Side chains at an antibody interface with a BON domain-containing protein

An arginine, set between glycines in a loop of the target, formed a ledge on which the antibody's light chain rested. The target was a BON domain-containing protein from Microvirga, possibly a single domain of it, and the binder was an antibody Fv. All structures and binding effects described here were computed, and none was measured experimentally.

Target sequence: MPDLHVLTSNQQPMDQDNNIVLTEVVRPGRGMEYTVTVSIDGTAIAVSGPFLTLDDAVDQANDQAKHYALDPIYFRREQA

Starting design: VH: QVQLKESGPGLVAPSQSLSITCTVSGFDITYSAMSWIRQPPGKGLEWLGVIRFADSTNYNSAFLSRLSISKDNSKSQVFLKMNSLQTDDTAIYYCVRSKQRGLDVWGAGTTVTVSS VL: DVLMTQTPLSLPVSLGDQASISCRSSQSLVLNNGDSILEWYLQKPGQSPQLLIYKASNRASGVPDRFSGSGSGTDFTLKINRVEAEDLGLYYCFQYLYYPQTFGGGTKLEIK

Backbone model:
């Protein structure tokens, strides 16, 4: 399993146009939801999810990172 | 092949603290959601809390002031600490892995008896 | 907190009977994609609970097809078509759409 590179609220992926970001969506009183977004040339070309656990989302993200030759996989937490 | 094994103190006096260790084998806990669930004698299941990636946690509000969950990824261990035990905290305590398809792996549980 | 109400609390049966267990939640368990985030567990005597049904109606791997789940939203049912001795034990419904995650009170399936 590759390490997830955590983005803080002020950080963006190193390559802002070509990246893969795994997002944890936090809603008050709700369980966590996870999505995987692949961006190529500044455009989100694939969005997967929601996943209810991170490790299931990581499995998807690993498959897509290999397919699109993207490294690293970023992790971001968002309040909904 | 995936195994979770709880190890706890057995008998604890009231007002003392409980510490239980869940030792994991067969998978990497770094990205997993790991939950603690208990079952008092002759009663139902009660969810205590979860720990996730980067030590993110959520606790059952009934236990928020008494309950702490932590982990050590390199040792494949998950920890439960509960303060201020009372006799109604007597239960079997389970370590559980949460997956998209539910609570798929349970430990055998460890019995904790709180006796005055 | 989401209250999970199971009925009956005790369900005595003869082997070969059909059994039906009800679970009602105090809030809708529907995720935005239409899935109901409701599970059923069996705890056989002396054992840890095991998953039977996820997303209200999907059998977990290795679960016999005599088990079926139905319902959505707030009302859910677990059915066992022909009860076998290995089916005896405590049944729990469980929701994890909301924190705290909560179990129903349990239903004991036992021989009458």

Residues are numbered sequentially along each chain, without an antibody numbering scheme. The arginine, target Arg30, lay against CDR-L3. Heavy-chain Tyr31 and Phe53 covered a hydrophobic patch around target Leu4 and Leu54, while CDR-H3 faced target Asp55 and Asp56 near the start of a helix. The starting design was the first running best.

Round 1 put glutamate in place of heavy-chain Gln100 and proline in place of light-chain Ile37, and the pair was predicted to diminish binding. Gln100 had rested against target Asp56 and hydrogen-bonded to it through its own backbone, while Ile37 had covered target Leu52. The variant could not be placed reliably, so its contacts were unknown. Charge repulsion or a loop distorted by proline might have been responsible.

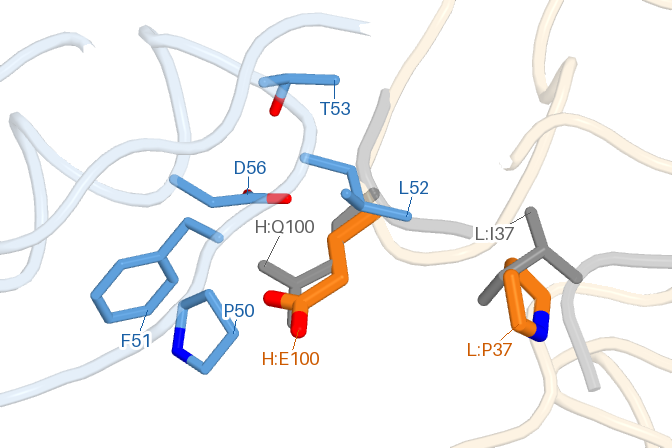
Glutamate in place of heavy-chain Gln100 and proline in place of light-chain Ile37, with old side chains gray, new ones orange and target residues, including Leu52 and Asp56, blue. Dashes in these pictures mark polar contacts in a single prediction; the description keeps to bonds found in a majority of the models.

In round 2, tyrosines in place of heavy-chain Arg52 and Lys99 were predicted to diminish binding. Arg52 had formed a salt bridge with target Glu24 and touched Met32, and Lys99 had paired with target Asp55 and Asp56. No dependable pose emerged. Removing positive charges from beside acidic residues was a plausible cost, although neither change was tested alone.

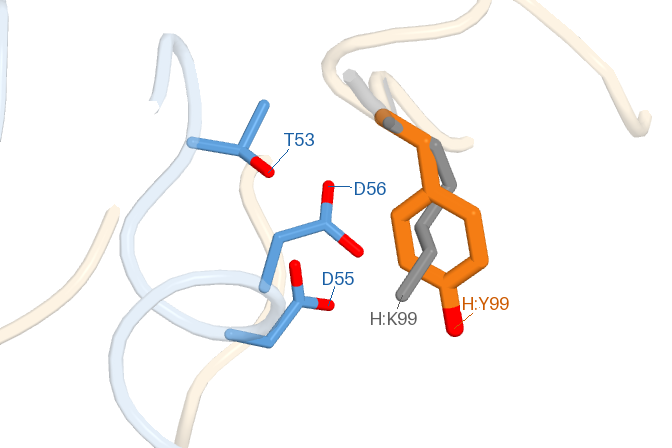
Tyrosine in place of heavy-chain Lys99, overlaid on the earlier pose beside target Thr53, Asp55 and Asp56.

Glutamine in place of light-chain Asn33, in round 3, diminished predicted binding. The asparagine had only grazed target Pro50, and the variant's position on the target was uncertain. So faint a contact did not explain why a slightly longer amide should matter.

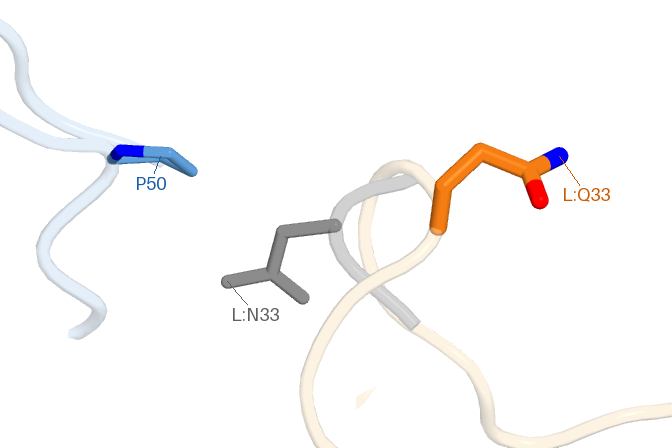
Glutamine in place of light-chain Asn33, near target Pro50.

Round 4 tried leucine in place of light-chain Tyr99, which was predicted to diminish binding. The tyrosine had lain against target Arg30 and Gly31, with a main-chain hydrogen bond to Gly29. A branched, wholly nonpolar side chain may have suited this polar loop poorly, but there was no reliable pose to show it. The starting design remained the running best.

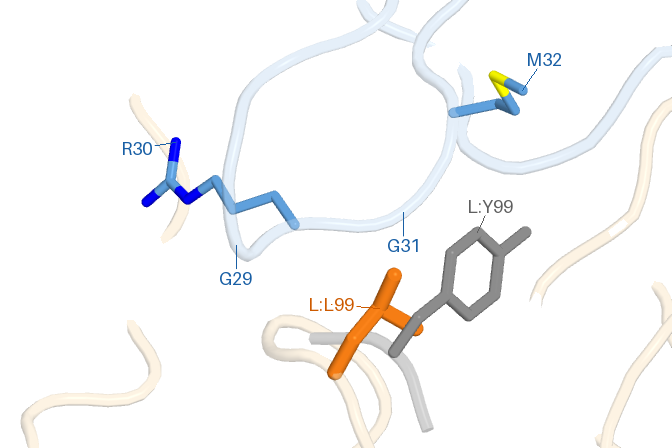
Leucine in place of light-chain Tyr99, beside target Gly29, Arg30 and Gly31.

With aspartate in place of heavy-chain Gln100, round 5 was predicted to boost binding greatly. The new side chain hydrogen-bonded to the backbone of target Leu52, and the residue's own backbone now bonded to target Thr53 as well as Asp56. Elsewhere, light-chain Asn33 settled against target Pro50, and heavy-chain Lys99 stopped packing against target Asp55. A short side chain can accept a hydrogen bond with little loss of freedom, and this fit apparently outweighed the nearby negative charge of target Asp56. The variant became the running best.

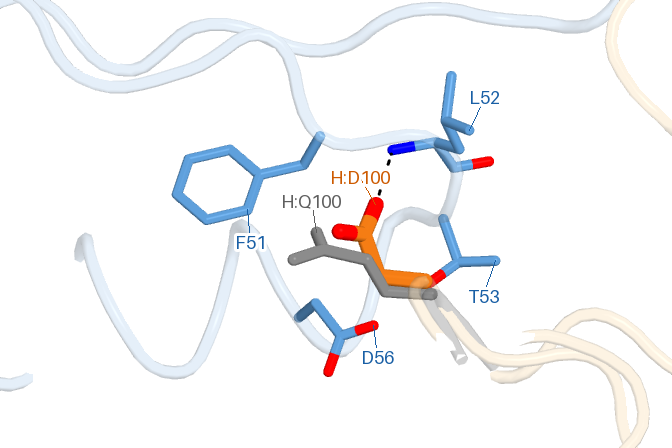
Aspartate in place of heavy-chain Gln100, with target Phe51, Leu52, Thr53 and Asp56.

Round 6 combined phenylalanine in place of heavy-chain Tyr31 with proline in place of heavy-chain Ser98 and was predicted to diminish binding sharply. Phenylalanine still touched target Met1, Leu4 and Leu54, but without a hydroxyl it lost the hydrogen bonds to the backbone of target Pro2 and Leu4. The main-chain bond to target Asp55 also disappeared. Proline, like serine, only brushed target Thr53, though the contacts of nearby heavy-chain Asp100 shifted. The missing hydroxyl was a likely cost, but proline could also have strained CDR-H3.

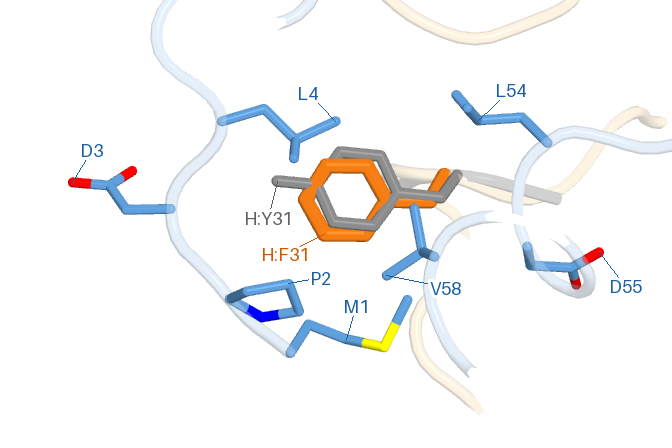
Phenylalanine in place of heavy-chain Tyr31, among target Met1, Pro2, Leu4, Leu54 and Asp55.

Serine in place of heavy-chain Asp100 left predicted binding about the same in round 7. It hydrogen-bonded to the backbone of target Leu52 and Thr53, and it exchanged the close approach of like charges at target Asp56 for a hydrogen bond. This suggested that a compact hydrogen-bonding group mattered more here than a negative charge. The running best kept its aspartate.

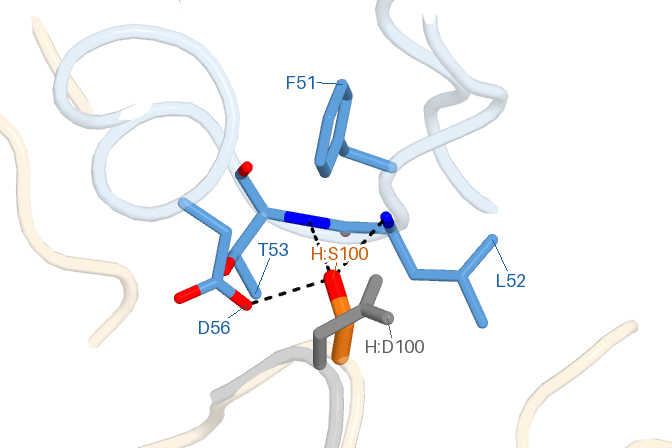
Serine in place of heavy-chain Asp100, beside target Leu52, Thr53 and Asp56.

In round 8, glutamate in place of light-chain Tyr99 was predicted to boost binding by a large margin. Like the tyrosine, it packed against target Arg30 and Gly31 and made a main-chain hydrogen bond to Gly29, so the contacts did not explain the gain. Attraction between the carboxylate and target Arg30 was a reasonable inference, although no salt bridge appeared. The glutamate was carried forward.

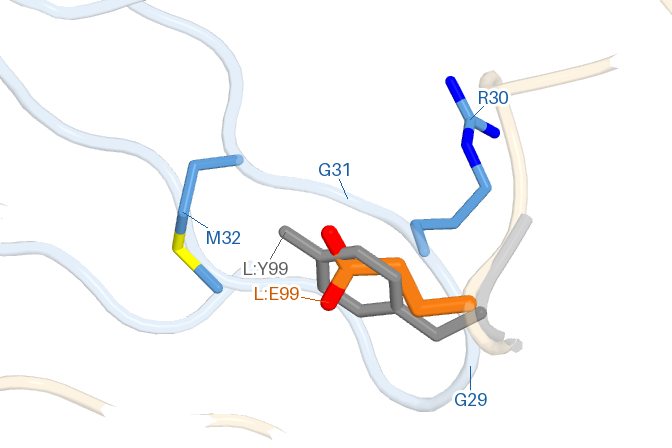
Glutamate in place of light-chain Tyr99, with the target loop from Gly29 to Met32.

Round 9 introduced leucine in place of heavy-chain Ala54 and proline in place of light-chain Tyr96, which together were predicted to boost binding. Alanine had made no lasting contact, whereas leucine reached target Val6 in the hydrophobic patch. Proline gave up the tyrosine's contact with target Leu52. Meanwhile heavy-chain Asp100 gained packing against target Phe51 and Leu52 and a hydrogen bond to the Thr53 backbone, and heavy-chain Tyr31 lost its main-chain bond to target Asp55. Added nonpolar burial or a better seated CDR-H3 could have helped, but the credit could not be divided. Both changes entered the running best.

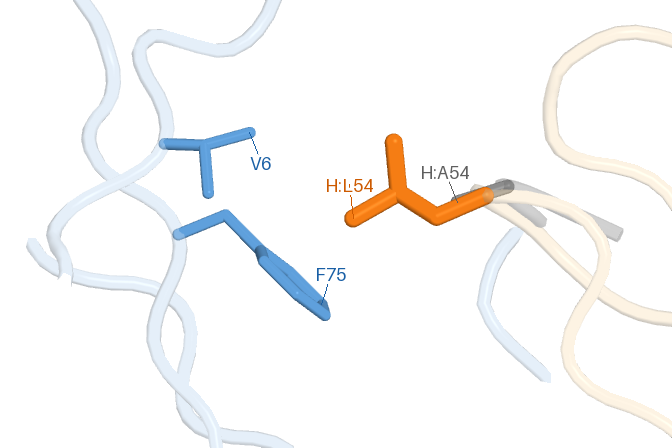
Leucine in place of heavy-chain Ala54, near target Val6 and Phe75.

Leucine in place of heavy-chain Ser98 and histidine in place of light-chain Tyr98, paired in round 10, were predicted to leave binding essentially unchanged. Leucine pressed against target Thr53, which serine had only skimmed, and histidine lay against target Arg30 as tyrosine had. The pair alone could not distinguish neutral changes from effects that cancelled, and neither was kept.

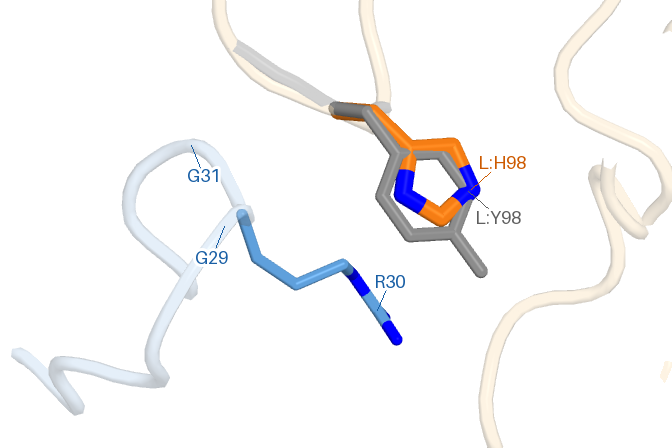
Histidine in place of light-chain Tyr98, beside target Gly29, Arg30 and Gly31.

Round 11 tested leucine in place of heavy-chain Ser98 by itself, and predicted binding held steady. The closer contact with target Thr53 returned, but it apparently added too little to matter. An extra contact in a model need not mean a better design, and the serine stayed.

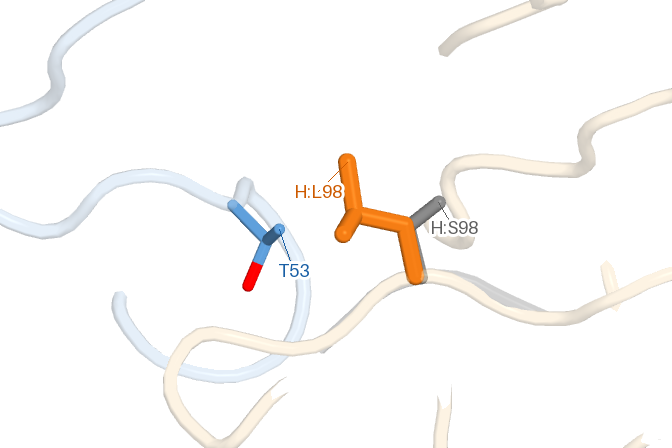
Leucine in place of heavy-chain Ser98, next to target Thr53.

For round 12, serine in place of heavy-chain Arg52 came with valine in place of light-chain Leu31, and binding was predicted to diminish greatly. In the running best, Arg52 had leaned on target Met32, and Leu31 had fitted against target Glu33, Pro50 and Leu52. Serine scarcely reached target Met32 and Tyr34, and valine only grazed Pro50. New heavy-chain contacts with target Thr53, Asp55 and Arg77 did not compensate. Shortening these side chains probably left gaps, though either could have caused most of the loss.

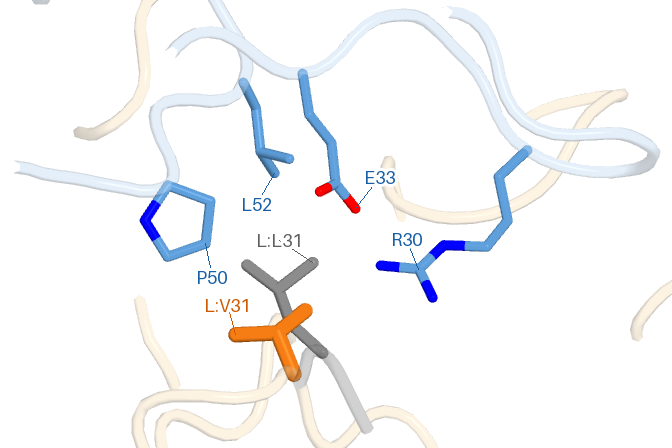
Valine in place of light-chain Leu31, with target Arg30, Glu33, Pro50 and Leu52.

Asparagine in place of heavy-chain Asp100 was predicted to diminish binding in round 13. It kept the hydrogen bond to the backbone of target Leu52 but lost the aspartate's side-chain bonds to Thr53 and its packing against Phe51 and Leu52. Light-chain Leu31 also slipped off target Leu52, while heavy-chain Tyr31 regained its bond to target Asp55. Since uncharged serine had matched aspartate in an earlier design, lost charge alone was an unlikely cause. The amide may have fitted the local hydrogen-bond geometry less well.

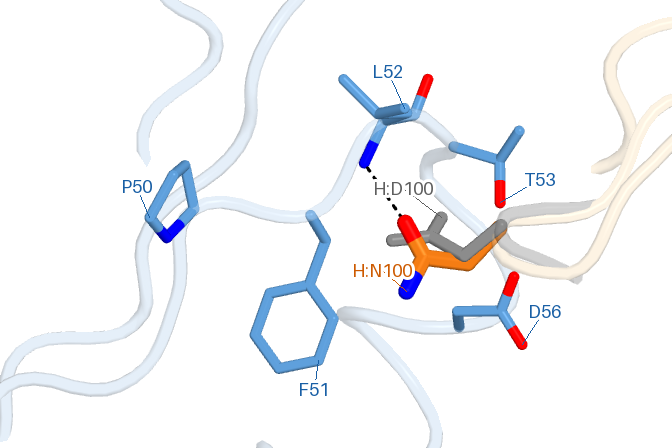
Asparagine in place of heavy-chain Asp100, near target Phe51, Leu52, Thr53 and Asp56.

Round 14 set lysine in place of heavy-chain Tyr31, a change predicted to diminish binding severely. Lysine lay along target Pro2, Leu4 and Leu54 but lost the contacts with Met1 and Val58 and the hydrogen bonds to the Pro2 and Leu4 backbone. This single change showed the tyrosine's importance in the model. Read with round 6, it suggested that the site favored a broad ring that also held a hydroxyl against the target's main chain.

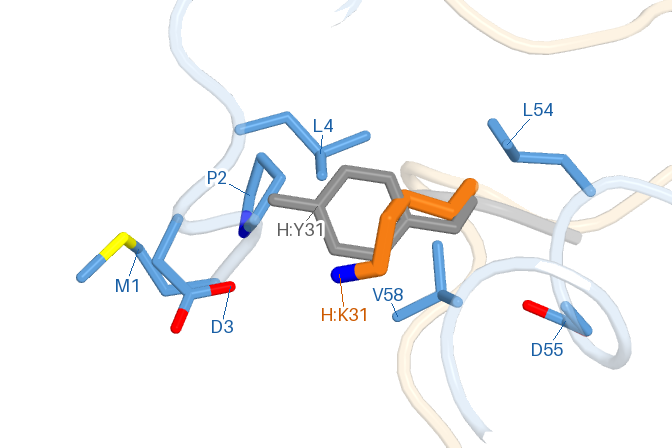
Lysine in place of heavy-chain Tyr31, among target Met1, Pro2, Leu4, Leu54 and Val58.

On its own in round 15, histidine in place of light-chain Tyr98 made no appreciable difference to predicted binding. Either ring rested against target Arg30, so the smaller flat surface seemed sufficient. Together with round 11, this indicated that the changes of round 10 had each been about neutral. The tyrosine was retained.

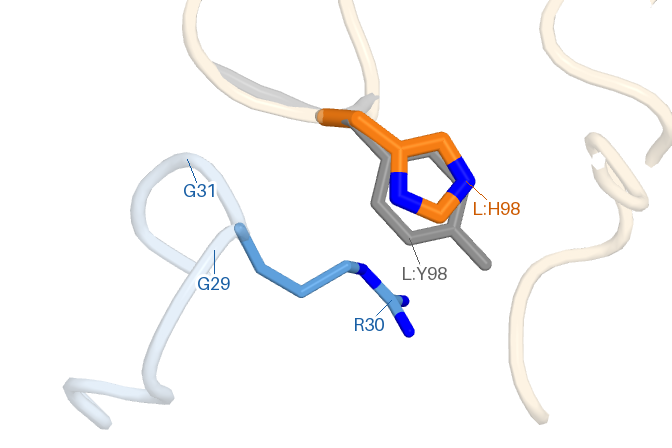
Histidine in place of light-chain Tyr98, with target Arg30 and its flanking glycines.

In round 16, arginine in place of heavy-chain Phe53 was predicted to diminish binding steeply. The phenyl ring had nestled among target Leu4, Val6, Leu54 and Phe75. Arginine still touched target Leu54 and Phe75 and formed a salt bridge with Glu24, but it left Leu4 and Val6 and brought its charge close to target Arg77. Heavy-chain Leu54 also lost target Val6. The salt bridge apparently could not repay the lost hydrophobic packing and the likely repulsion.

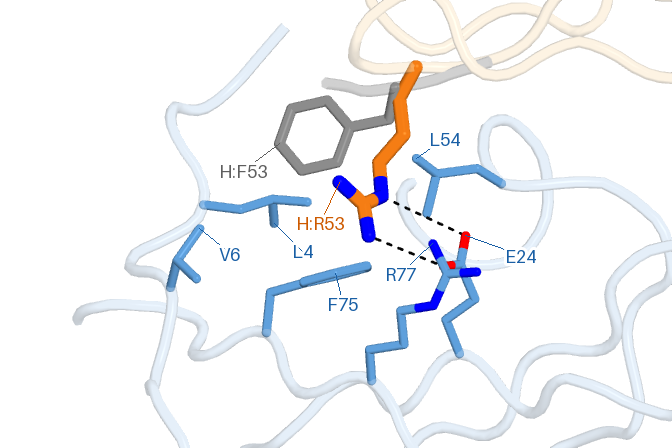
Arginine in place of heavy-chain Phe53, with target Leu4, Val6, Glu24, Leu54, Phe75 and Arg77.

Tyrosine in place of light-chain Asn32, in round 17, was predicted to leave binding much as it was. Asparagine had made glancing contact with target Arg27, whereas the ring lay against target Pro50. Aromatic rings often pack well on proline, but this contact brought no evident advantage, and the asparagine remained.

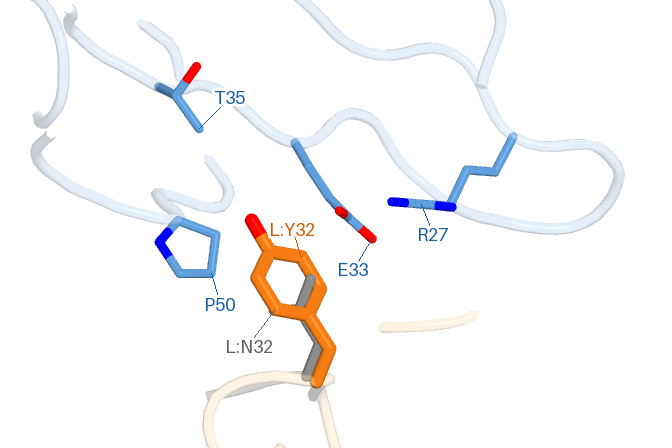
Tyrosine in place of light-chain Asn32, near target Arg27, Glu33, Thr35 and Pro50.

The best design overall was the one from round 9. It carried aspartate in place of heavy-chain Gln100, leucine in place of heavy-chain Ala54, proline in place of light-chain Tyr96 and glutamate in place of light-chain Tyr99. Together these were predicted to boost binding greatly over the start, and the interface was modelled with confidence.

Final design: VH: QVQLKESGPGLVAPSQSLSITCTVSGFDITYSAMSWIRQPPGKGLEWLGVIRFLDSTNYNSAFLSRLSISKDNSKSQVFLKMNSLQTDDTAIYYCVRSKDRGLDVWGAGTTVTVSS VL: DVLMTQTPLSLPVSLGDQASISCRSSQSLVLNNGDSILEWYLQKPGQSPQLLIYKASNRASGVPDRFSGSGSGTDFTLKINRVEAEDLGLYYCFQPLYEPQTFGGGTKLEIK

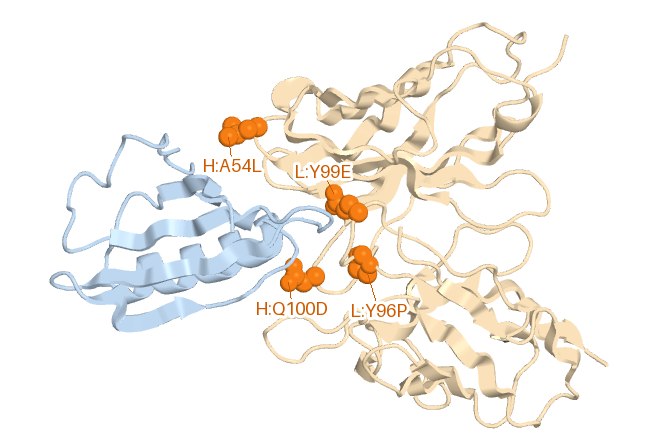
The whole final complex, with the target pale blue, the binder pale orange and the side chains that differ from the start as orange spheres.

On the target's hydrophobic patch, the predictions favored tyrosine at heavy-chain position 31, packing and bonding to the target's amino-terminal backbone, and phenylalanine at heavy-chain position 53. Leucine at heavy-chain position 54 extended that cover, although it was tested only alongside light-chain Pro96. Beside target Leu52 and Thr53, they favored a short hydrogen-bonding residue, aspartate or serine, at heavy-chain position 100. At the target's Arg30 loop, they favored glutamate at light-chain position 99 and accepted tyrosine or histidine at light-chain position 98.

The predictions argued against positive charges in place of heavy-chain Tyr31 or Phe53, amides at heavy-chain position 100, leucine at light-chain position 99 and glutamine at light-chain position 33. On the weaker evidence of paired changes, they also favored keeping heavy-chain Lys99 opposite the target's acidic helix, and keeping heavy-chain Arg52 and light-chain Leu31 and Ile37 to fill the space around target Met32, Pro50 and Leu52.